# Substitutions in a minibinder against a Ca-activated chloride channel family protein

The target was a Ca-activated chloride channel family protein from Pseudomonadota, possibly a single domain of it.

Target sequence: MASQPIEVTEPEVTVAAPAQVRIGDPIPVTWTGTVSGNDYVTIVPLGTAEGTRESHFRVRDKQEDTLSAPSQTGLYEVRYVLDEGDRTLARTQVEVLAEDAALQSGATLEAPERAAAGSTVEIGWSVAERSADQRITIARADQAIFTWASAVKIEGEGPVSLTLPDDPGAYEIRFLDLTAQDVLARKTIAVE

Starting binder: MSKNEFLSVLYDIINEYLQKRDKEGLSEKDKKLLEFGLSMFEEFYKKYQSQDSKAAYEEFKKLL

Computed backbone of the complex, before any changes:
Amino acid sequence: MASQPIEVTEPEVTVAAPAQVRIGDPIPVTWTGTVSGNDYVTIVPLGTAEGTRESHFRVRDKQEDTLSAPSQTGLYEVRYVLDEGDRTLARTQVEVLAEDAALQSGATLEAPERAAAGSTVEIGWSVAERSADQRITIARADQAIFTWASAVKIEGEGPVSLTLPDDPGAYEIRFLDLTAQDVLARKTIAVE
Amino acid sequence: MSKNEFLSVLYDIINEYLQKRDKEGLSEKDKKLLEFGLSMFEEFYKKYQSQDSKAAYEEFKKLL
């Protein structure tokens, strides 16, 4: 008769976060199986020594909270860490992408970083799936997402010609899907 | 008119008034028409249960 010693009883903790975020995004984190309210969740570069605490929060009596995305691109790890002993009980990977990167939407924008006010620029684009109404727009950087100063509806293939506003400033080119009511890609542009 | 056609027209109308506001301001008649358009936008997202339209509605509501 074989007797199996009970291995060290591991708390059954899970932690989840988006697979990809951009620089500056809030990172929503959820977890289960809280061991102690003083346990913490942190995000560190992949491969960072155990017990390292950077940006973090204590779990308390919650099951969700947010972290701020790191300021550099790369592979990171979100860790649920037991307060007593600093042992990681669960982890998940997060890739931090550039501020203007497309997330798994399958869409891209190719546009200049700066251009003259009132000029017309060519905007390259690609998208995994067309819809009945997709547009490439330009709006002030702080303008609400589904608003614009100028817009061009995508009717065929190839780049679109977009006329820039007459007022210089910080703007954003946005690839919008009005059928899906979604933002497929975005890219800043300085209008000078 | 289809759901997609209605939504596209509503976005066009609302953005036209935003551009007018920024360029020359809105008259009292313009404001009433914009309020009506926003109410139709609200009815649209409730009828079709669109969360992205609700977010857009809240952004457009700041016009007033």
């Amino acid at each position: 008769m074989a007797s199996q010693p009970i291995e060290v009883t591991e708390p059954e903790v899970t932690v989840a976060a988006p697979a990809q975020v951009r620089i500056g995004d809030p990172i929503p984190v959820t977890w289960t199986g809280t061991v102690s309210g003083n346990d913490y969740v942190t995000i560190v570069p992949l491969g960072t020594a155990e017990g390292t605490r950077e940006s973090h929060f204590r779990v308390r009596d919650k099951q969700e909270d947010t972290l701020s995305a790191p300021s550099q691109t790369g592979l990171y790890e979100v860790r649920y860490v037991l307060d007593e002993g600093d042992r990681t009980l669960a982890r998940t990977q997060v890739e931090v992408l550039a501020e203007d990167a497309a997330l798994q939407s399958g869409a891209t924008l190719e546009a200049p970083e700066r251009a003259a006010a009132g000029s017309t620029v060519e905007i390259g684009w690609s998208v995994a799936e067309r819809s009945a109404d997709q547009r490439i727009t330009i709006a002030r950087a702080d303008q609400a997402i589904f608003t614009w100063a100028s817009a061009v509806k995508i009717e065929g293939e190839g780049p679109v010609s977009l006329t820039l506003p007459d007022d210089p400033g910080a703007y954003e080119i946005r690839f919008l899907d009005l059928t899906a009511q979604d933002v497929l890609a975005r890219k800043t542009i300085a209008v000078e | 008119m289809s759901k997609n056609e209605f939504l596209s027209v509503l976005y066009d109308i609302i953005n036209e008034y935003l551009q007018k506001r920024d360029k020359e301001g809105l008259s009292e008649k313009d404001k009433k028409l914009l309020e009506f358009g926003l109410s139709m936008f609200e009815e649209f997202y409730k009828k079709y249960q669109s969360q992205d339209s609700k977010a857009a509605y809240e952004e457009f509501k700041k016009l007033l």

All structures and binding effects described here were computed, and none was measured.

## 1. L18K

L18K, in helix 1 of the binder, was predicted to weaken binding relative to the starting design, which served as the baseline. The leucine had rested against target T147, whereas the lysine variant could not be placed on the target with confidence. Trading a nonpolar contact for a flexible, charged side chain may have been the cost.

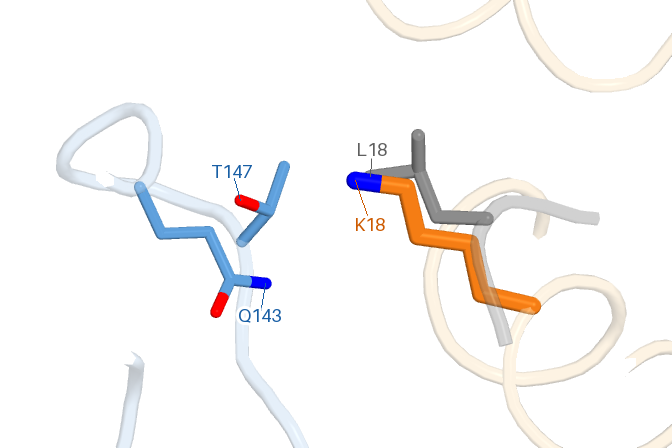
Binder L18K near target Q143 and T147, with the old side chain in gray, the new one in orange and target residues in blue. The close-ups each come from a single predicted structure, whose polar contacts are dashed; only those that persist from model to model count as bonds in the text.

## 2. N4S

N4S, near the start of helix 1, was predicted to be neutral. The asparagine had lain against target T179, while the shorter serine only grazed it, and the binder shifted on the target. That contact therefore seemed to contribute little. The baseline kept N4.

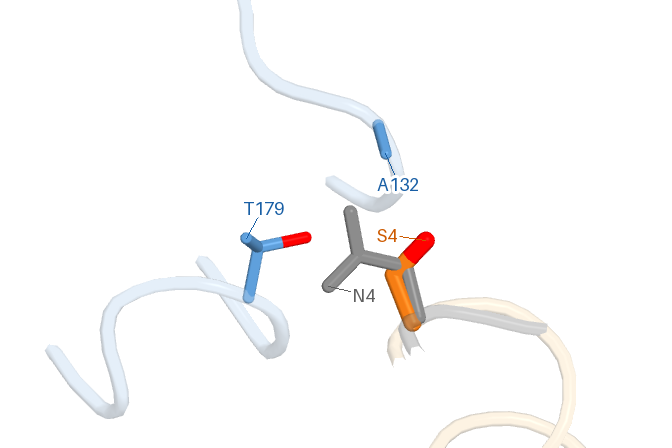
Binder N4S beside target A132 and T179, with the old binder overlaid on the new pose.

## 3. E59K

Reversing a charge in helix 3 with E59K made no appreciable difference in silico. Glutamate had contacted target A144, and lysine leaned against target F146 instead. Neither formed a salt bridge with the target, which may be why either charge was tolerated. The substitution was not carried forward.

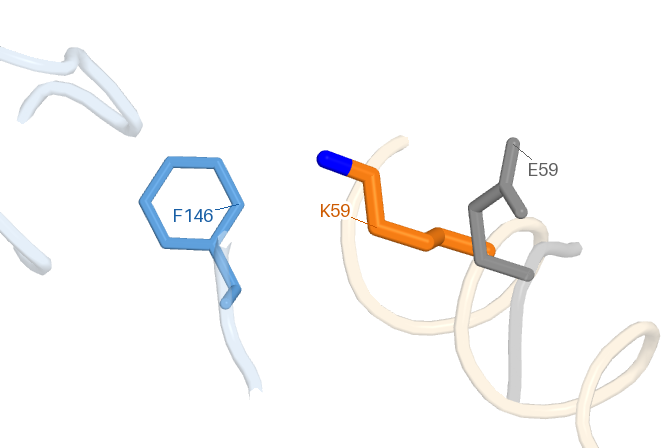
Binder E59K beside target F146, with the old binder overlaid on the new pose.

## 4. Y11M

The helix 1 variant Y11M underperformed the baseline in silico. The tyrosine ring had sat against target F146 and L178, and with methionine no reliable binding mode emerged. Methionine is also hydrophobic, so this patch probably favored the broad, rigid face of a ring over a thin, flexible chain.

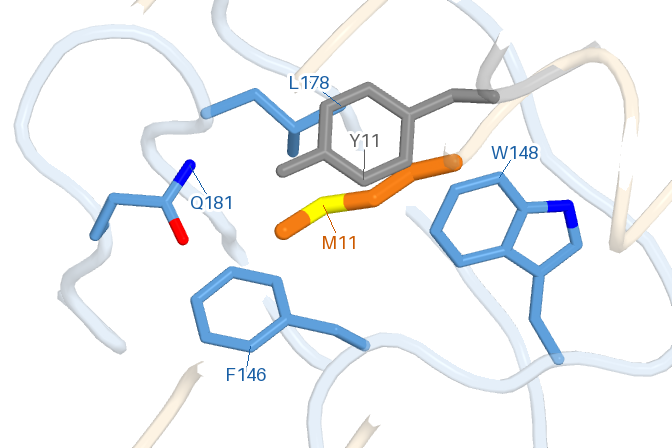
Binder Y11M among target F146, W148, L178 and Q181.

## 5. N15K

N15K, one turn further along helix 1, was predicted to be deleterious. The asparagine had hydrogen-bonded to the backbone of target F146 and W148 while nestling against T147 and W148. The lysine complex was too uncertain to interpret. A compact amide can both donate and accept hydrogen bonds, and lysine, which is longer and only donates, was probably a poor replacement.

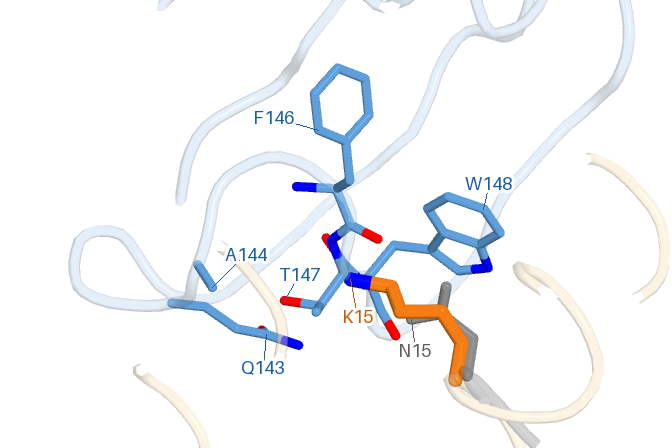
Binder N15K overlaid on the earlier pose, with target Q143, A144, F146, T147 and W148.

## 6. N15F

Placing an aromatic ring at the same site, N15F, was also predicted to weaken binding. The variant had no dependable position on the target. A phenylalanine side chain cannot reproduce the hydrogen bonds to the target backbone, and its nonpolar bulk apparently offered no adequate compensation, even near target F146 and W148.

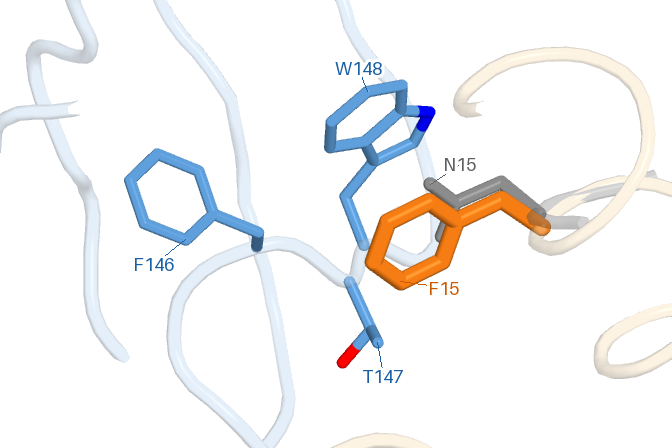
Binder N15F overlaid on the earlier pose, with target F146, T147 and W148.

## 7. N15S

The small, polar substitution N15S underperformed in silico as well. Its placement was again uncertain. Serine can form hydrogen bonds, but its short hydroxyl side chain probably could not span the backbone groups of target F146 and W148. Taken together, lysine, phenylalanine and serine suggested that this site depended on the reach and geometry of asparagine, which stayed in the baseline.

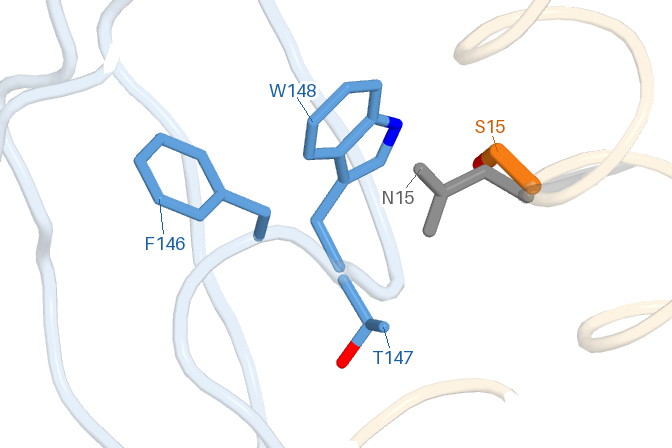
Binder N15S overlaid on the earlier pose, with target F146, T147 and W148.

## 8. S8D

In helix 1, S8D was predicted to be deleterious. The serine had formed a hydrogen bond with target D133, and the aspartate variant yielded no trustworthy complex. The likely explanation was that the substitution removed a hydrogen-bond donor and set one negative charge next to another.

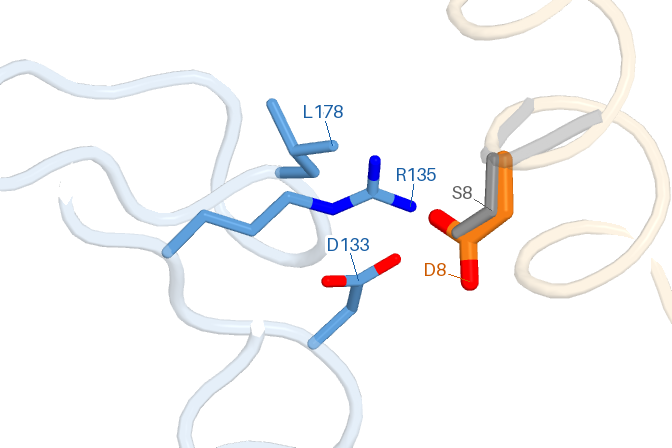
Binder S8D overlaid on the earlier pose, with target D133, R135 and L178.

## 9. A56W

Weaker binding was predicted for A56W, in helix 3. The alanine had made no consistent contact with the target, and the tryptophan variant could not be positioned reliably, so the contacts did not explain the result. One possibility was that the large indole crowded the interface or the binder's own helices.

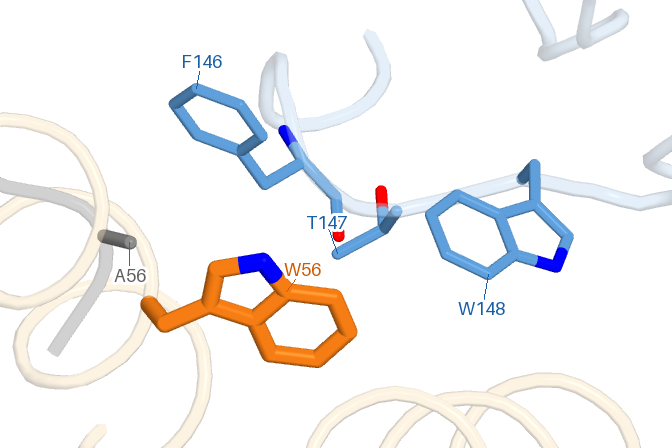
Binder A56W overlaid on the earlier pose, with target F146, T147 and W148.

## 10. Y11I

Back in helix 1, Y11I underperformed the baseline in silico. No well-defined arrangement replaced the tyrosine's contacts with target F146 and L178. As with methionine, hydrophobicity alone appeared insufficient, and the short, branched isoleucine probably could not cover the same surface as the ring. Y11 was retained.

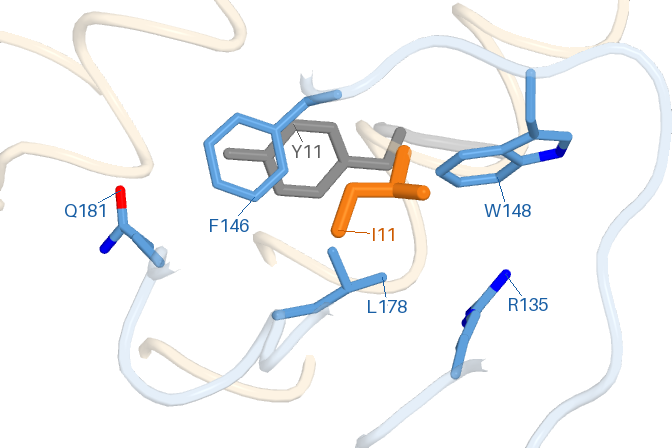
Binder Y11I overlaid on the earlier pose, with target R135, F146, W148, L178 and Q181.

## 11. N4I

The predicted effect of N4I, early in helix 1, was neutral. Isoleucine lay against target T179 as asparagine had, although the binder's placement shifted. With an amide, a hydroxyl and a branched hydrocarbon all faring about equally, this position looked permissive. The starting design remained the baseline.

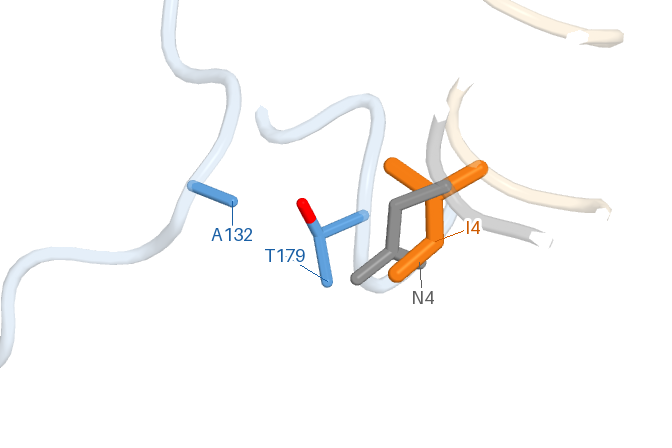
Binder N4I beside target A132 and T179.

## 12. A56I

A56I, in helix 3, was predicted to strengthen binding by a large margin. Where alanine had lacked a steady partner, isoleucine reached target F146 and Q181. It plausibly filled a gap with nonpolar surface, next to the same target phenylalanine that binder Y11 contacted. The contrast with tryptophan suggested that the space suited a medium-sized aliphatic side chain but not a bulky ring system. This variant became the baseline.

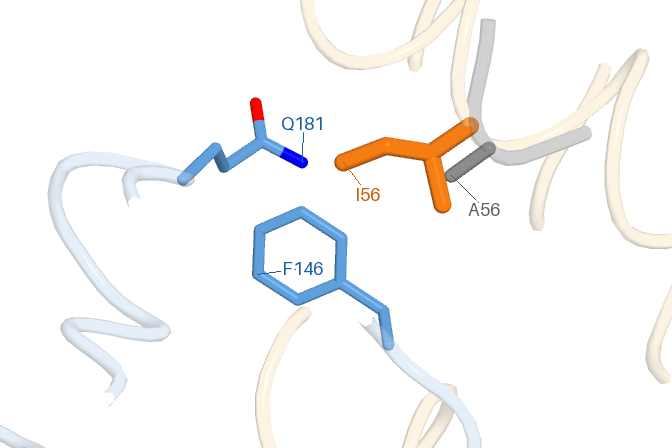
Binder A56I beside target F146 and Q181, with the old binder overlaid on the new pose.

## 13. Q19N

Adding Q19N in helix 1 gave a variant that outperformed the A56I baseline in silico. Glutamine in that baseline had hydrogen-bonded to the backbone of target W148, and asparagine did the same, so the contacts did not account for the gain. Being one methylene shorter, asparagine may have given up less flexibility to make the bond. The baseline now carried A56I and Q19N.

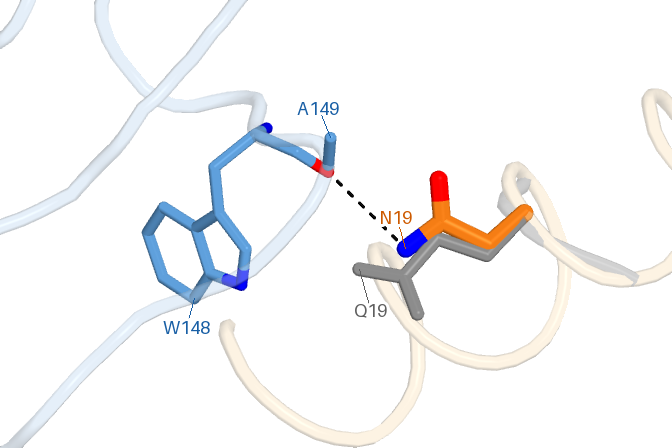
Binder Q19N beside target W148 and A149, with the old binder overlaid on the new pose.

## 14. D52K

The helix 3 charge reversal D52K was predicted to be beneficial. Aspartate had simply rested against target Q181. Lysine kept that contact and added a hydrogen bond to the backbone of target A180 and a salt bridge with target D182. A long, positive side chain seemed to suit this acidic spot well enough to outweigh the loss of a hydrogen bond between the backbone of binder S53 and target Q181. D52K joined A56I and Q19N in the baseline.

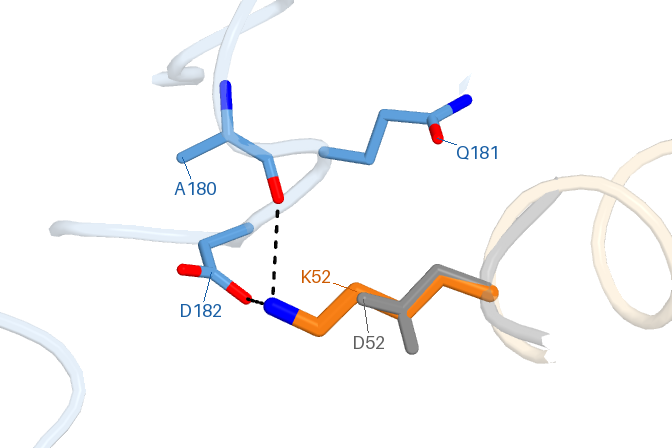
Binder D52K beside target A180, Q181 and D182.

## 15. F60V

F60V, further along helix 3, was predicted to weaken binding. In the baseline, phenylalanine had lain against target F146 and T147, whereas valine only brushed T147. Binder L18 regained a contact with T147 that had been present in the starting design, but this apparently did not make up for the missing ring.

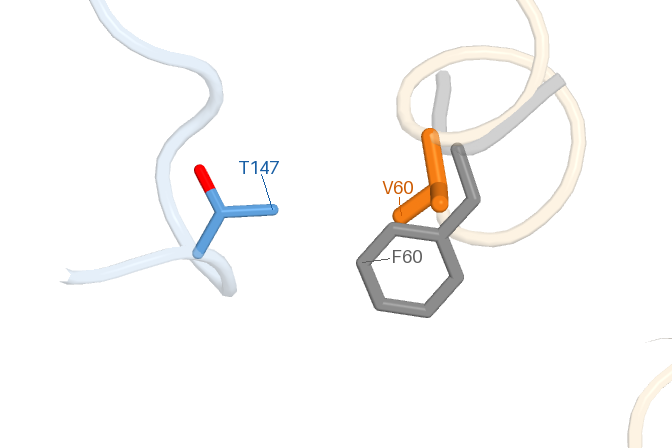
Binder F60V beside target T147, with the old binder overlaid on the new pose.

## 16. F60W

Enlarging the same ring with F60W also underperformed in silico. Tryptophan replaced the phenylalanine's packing with hydrogen bonds to target T147 and the backbone of target F146. Elsewhere, binder Y11 gained a contact with target W148 and the backbone of binder S53 bonded to target Q181 again, while binder L7 lost its contact with Q181. The new interactions seemed to be worth less than the nonpolar fit they displaced, and the baseline kept F60.

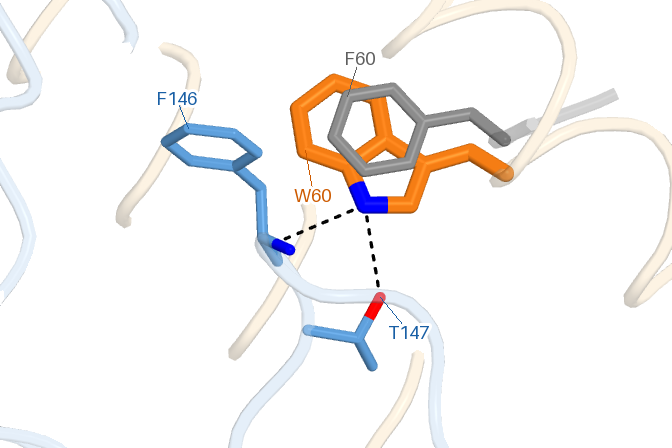
Binder F60W beside target F146 and T147.

## 17. N19P

N19P, in helix 1, was predicted to be strongly deleterious. The asparagine's hydrogen bond to the backbone of target W148 disappeared, and proline made only glancing contact with that residue. Proline also lacks the backbone NH that normally bonds within a helix, so it may have disturbed the segment carrying binder N15 too. The substitution was not kept.

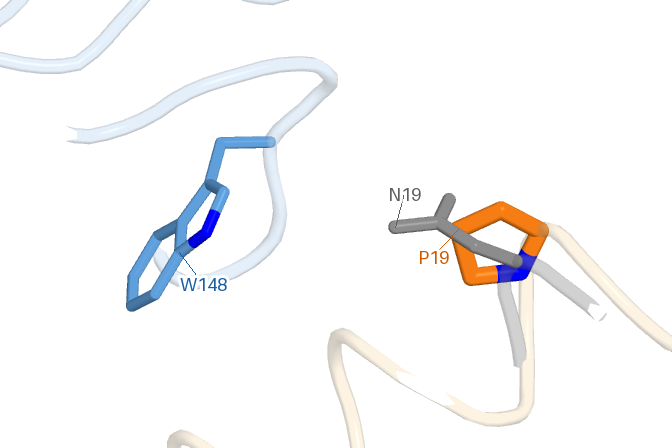
Binder N19P beside target W148, with the old binder overlaid on the new pose.

## The best design and what the predictions favored

The best design combined Q19N, D52K and A56I. It far outperformed the starting design in silico, and its interface was predicted with confidence.

Final binder: MSKNEFLSVLYDIINEYLNKRDKEGLSEKDKKLLEFGLSMFEEFYKKYQSQKSKAIYEEFKKLL

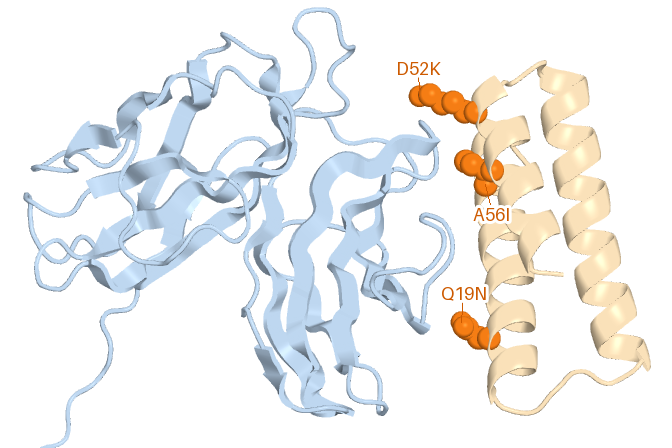
The whole final complex, with the target in pale blue, the binder in pale orange and the side chains changed by Q19N, D52K and A56I as orange spheres.

The predictions favored a closely fitted hydrophobic cluster around target F146, formed by binder Y11, I56 and F60. Isoleucine at position 56 brought the largest predicted gain, whereas tryptophan there was unfavorable. Tyrosine was preferred to methionine or isoleucine at position 11, and phenylalanine to valine or tryptophan at position 60.

Beside that cluster, the models favored short amides at binder positions 15 and 19, both bonding to the backbone of target W148, with N15 also reaching that of F146. They also favored polar partners matched to the target's charges: binder K52 for target D182, and binder S8 for target D133. The final model further included a salt bridge from binder D12 to target R135 and contacts from binder L7 and S53 to target Q181, but those binder positions were never varied.

Binder positions 4 and 59 tolerated the substitutions tried, with no predicted benefit. The predictions argued against an acid at position 8, lysine at position 18, loss of the amide at position 15 and, most strongly, proline at position 19.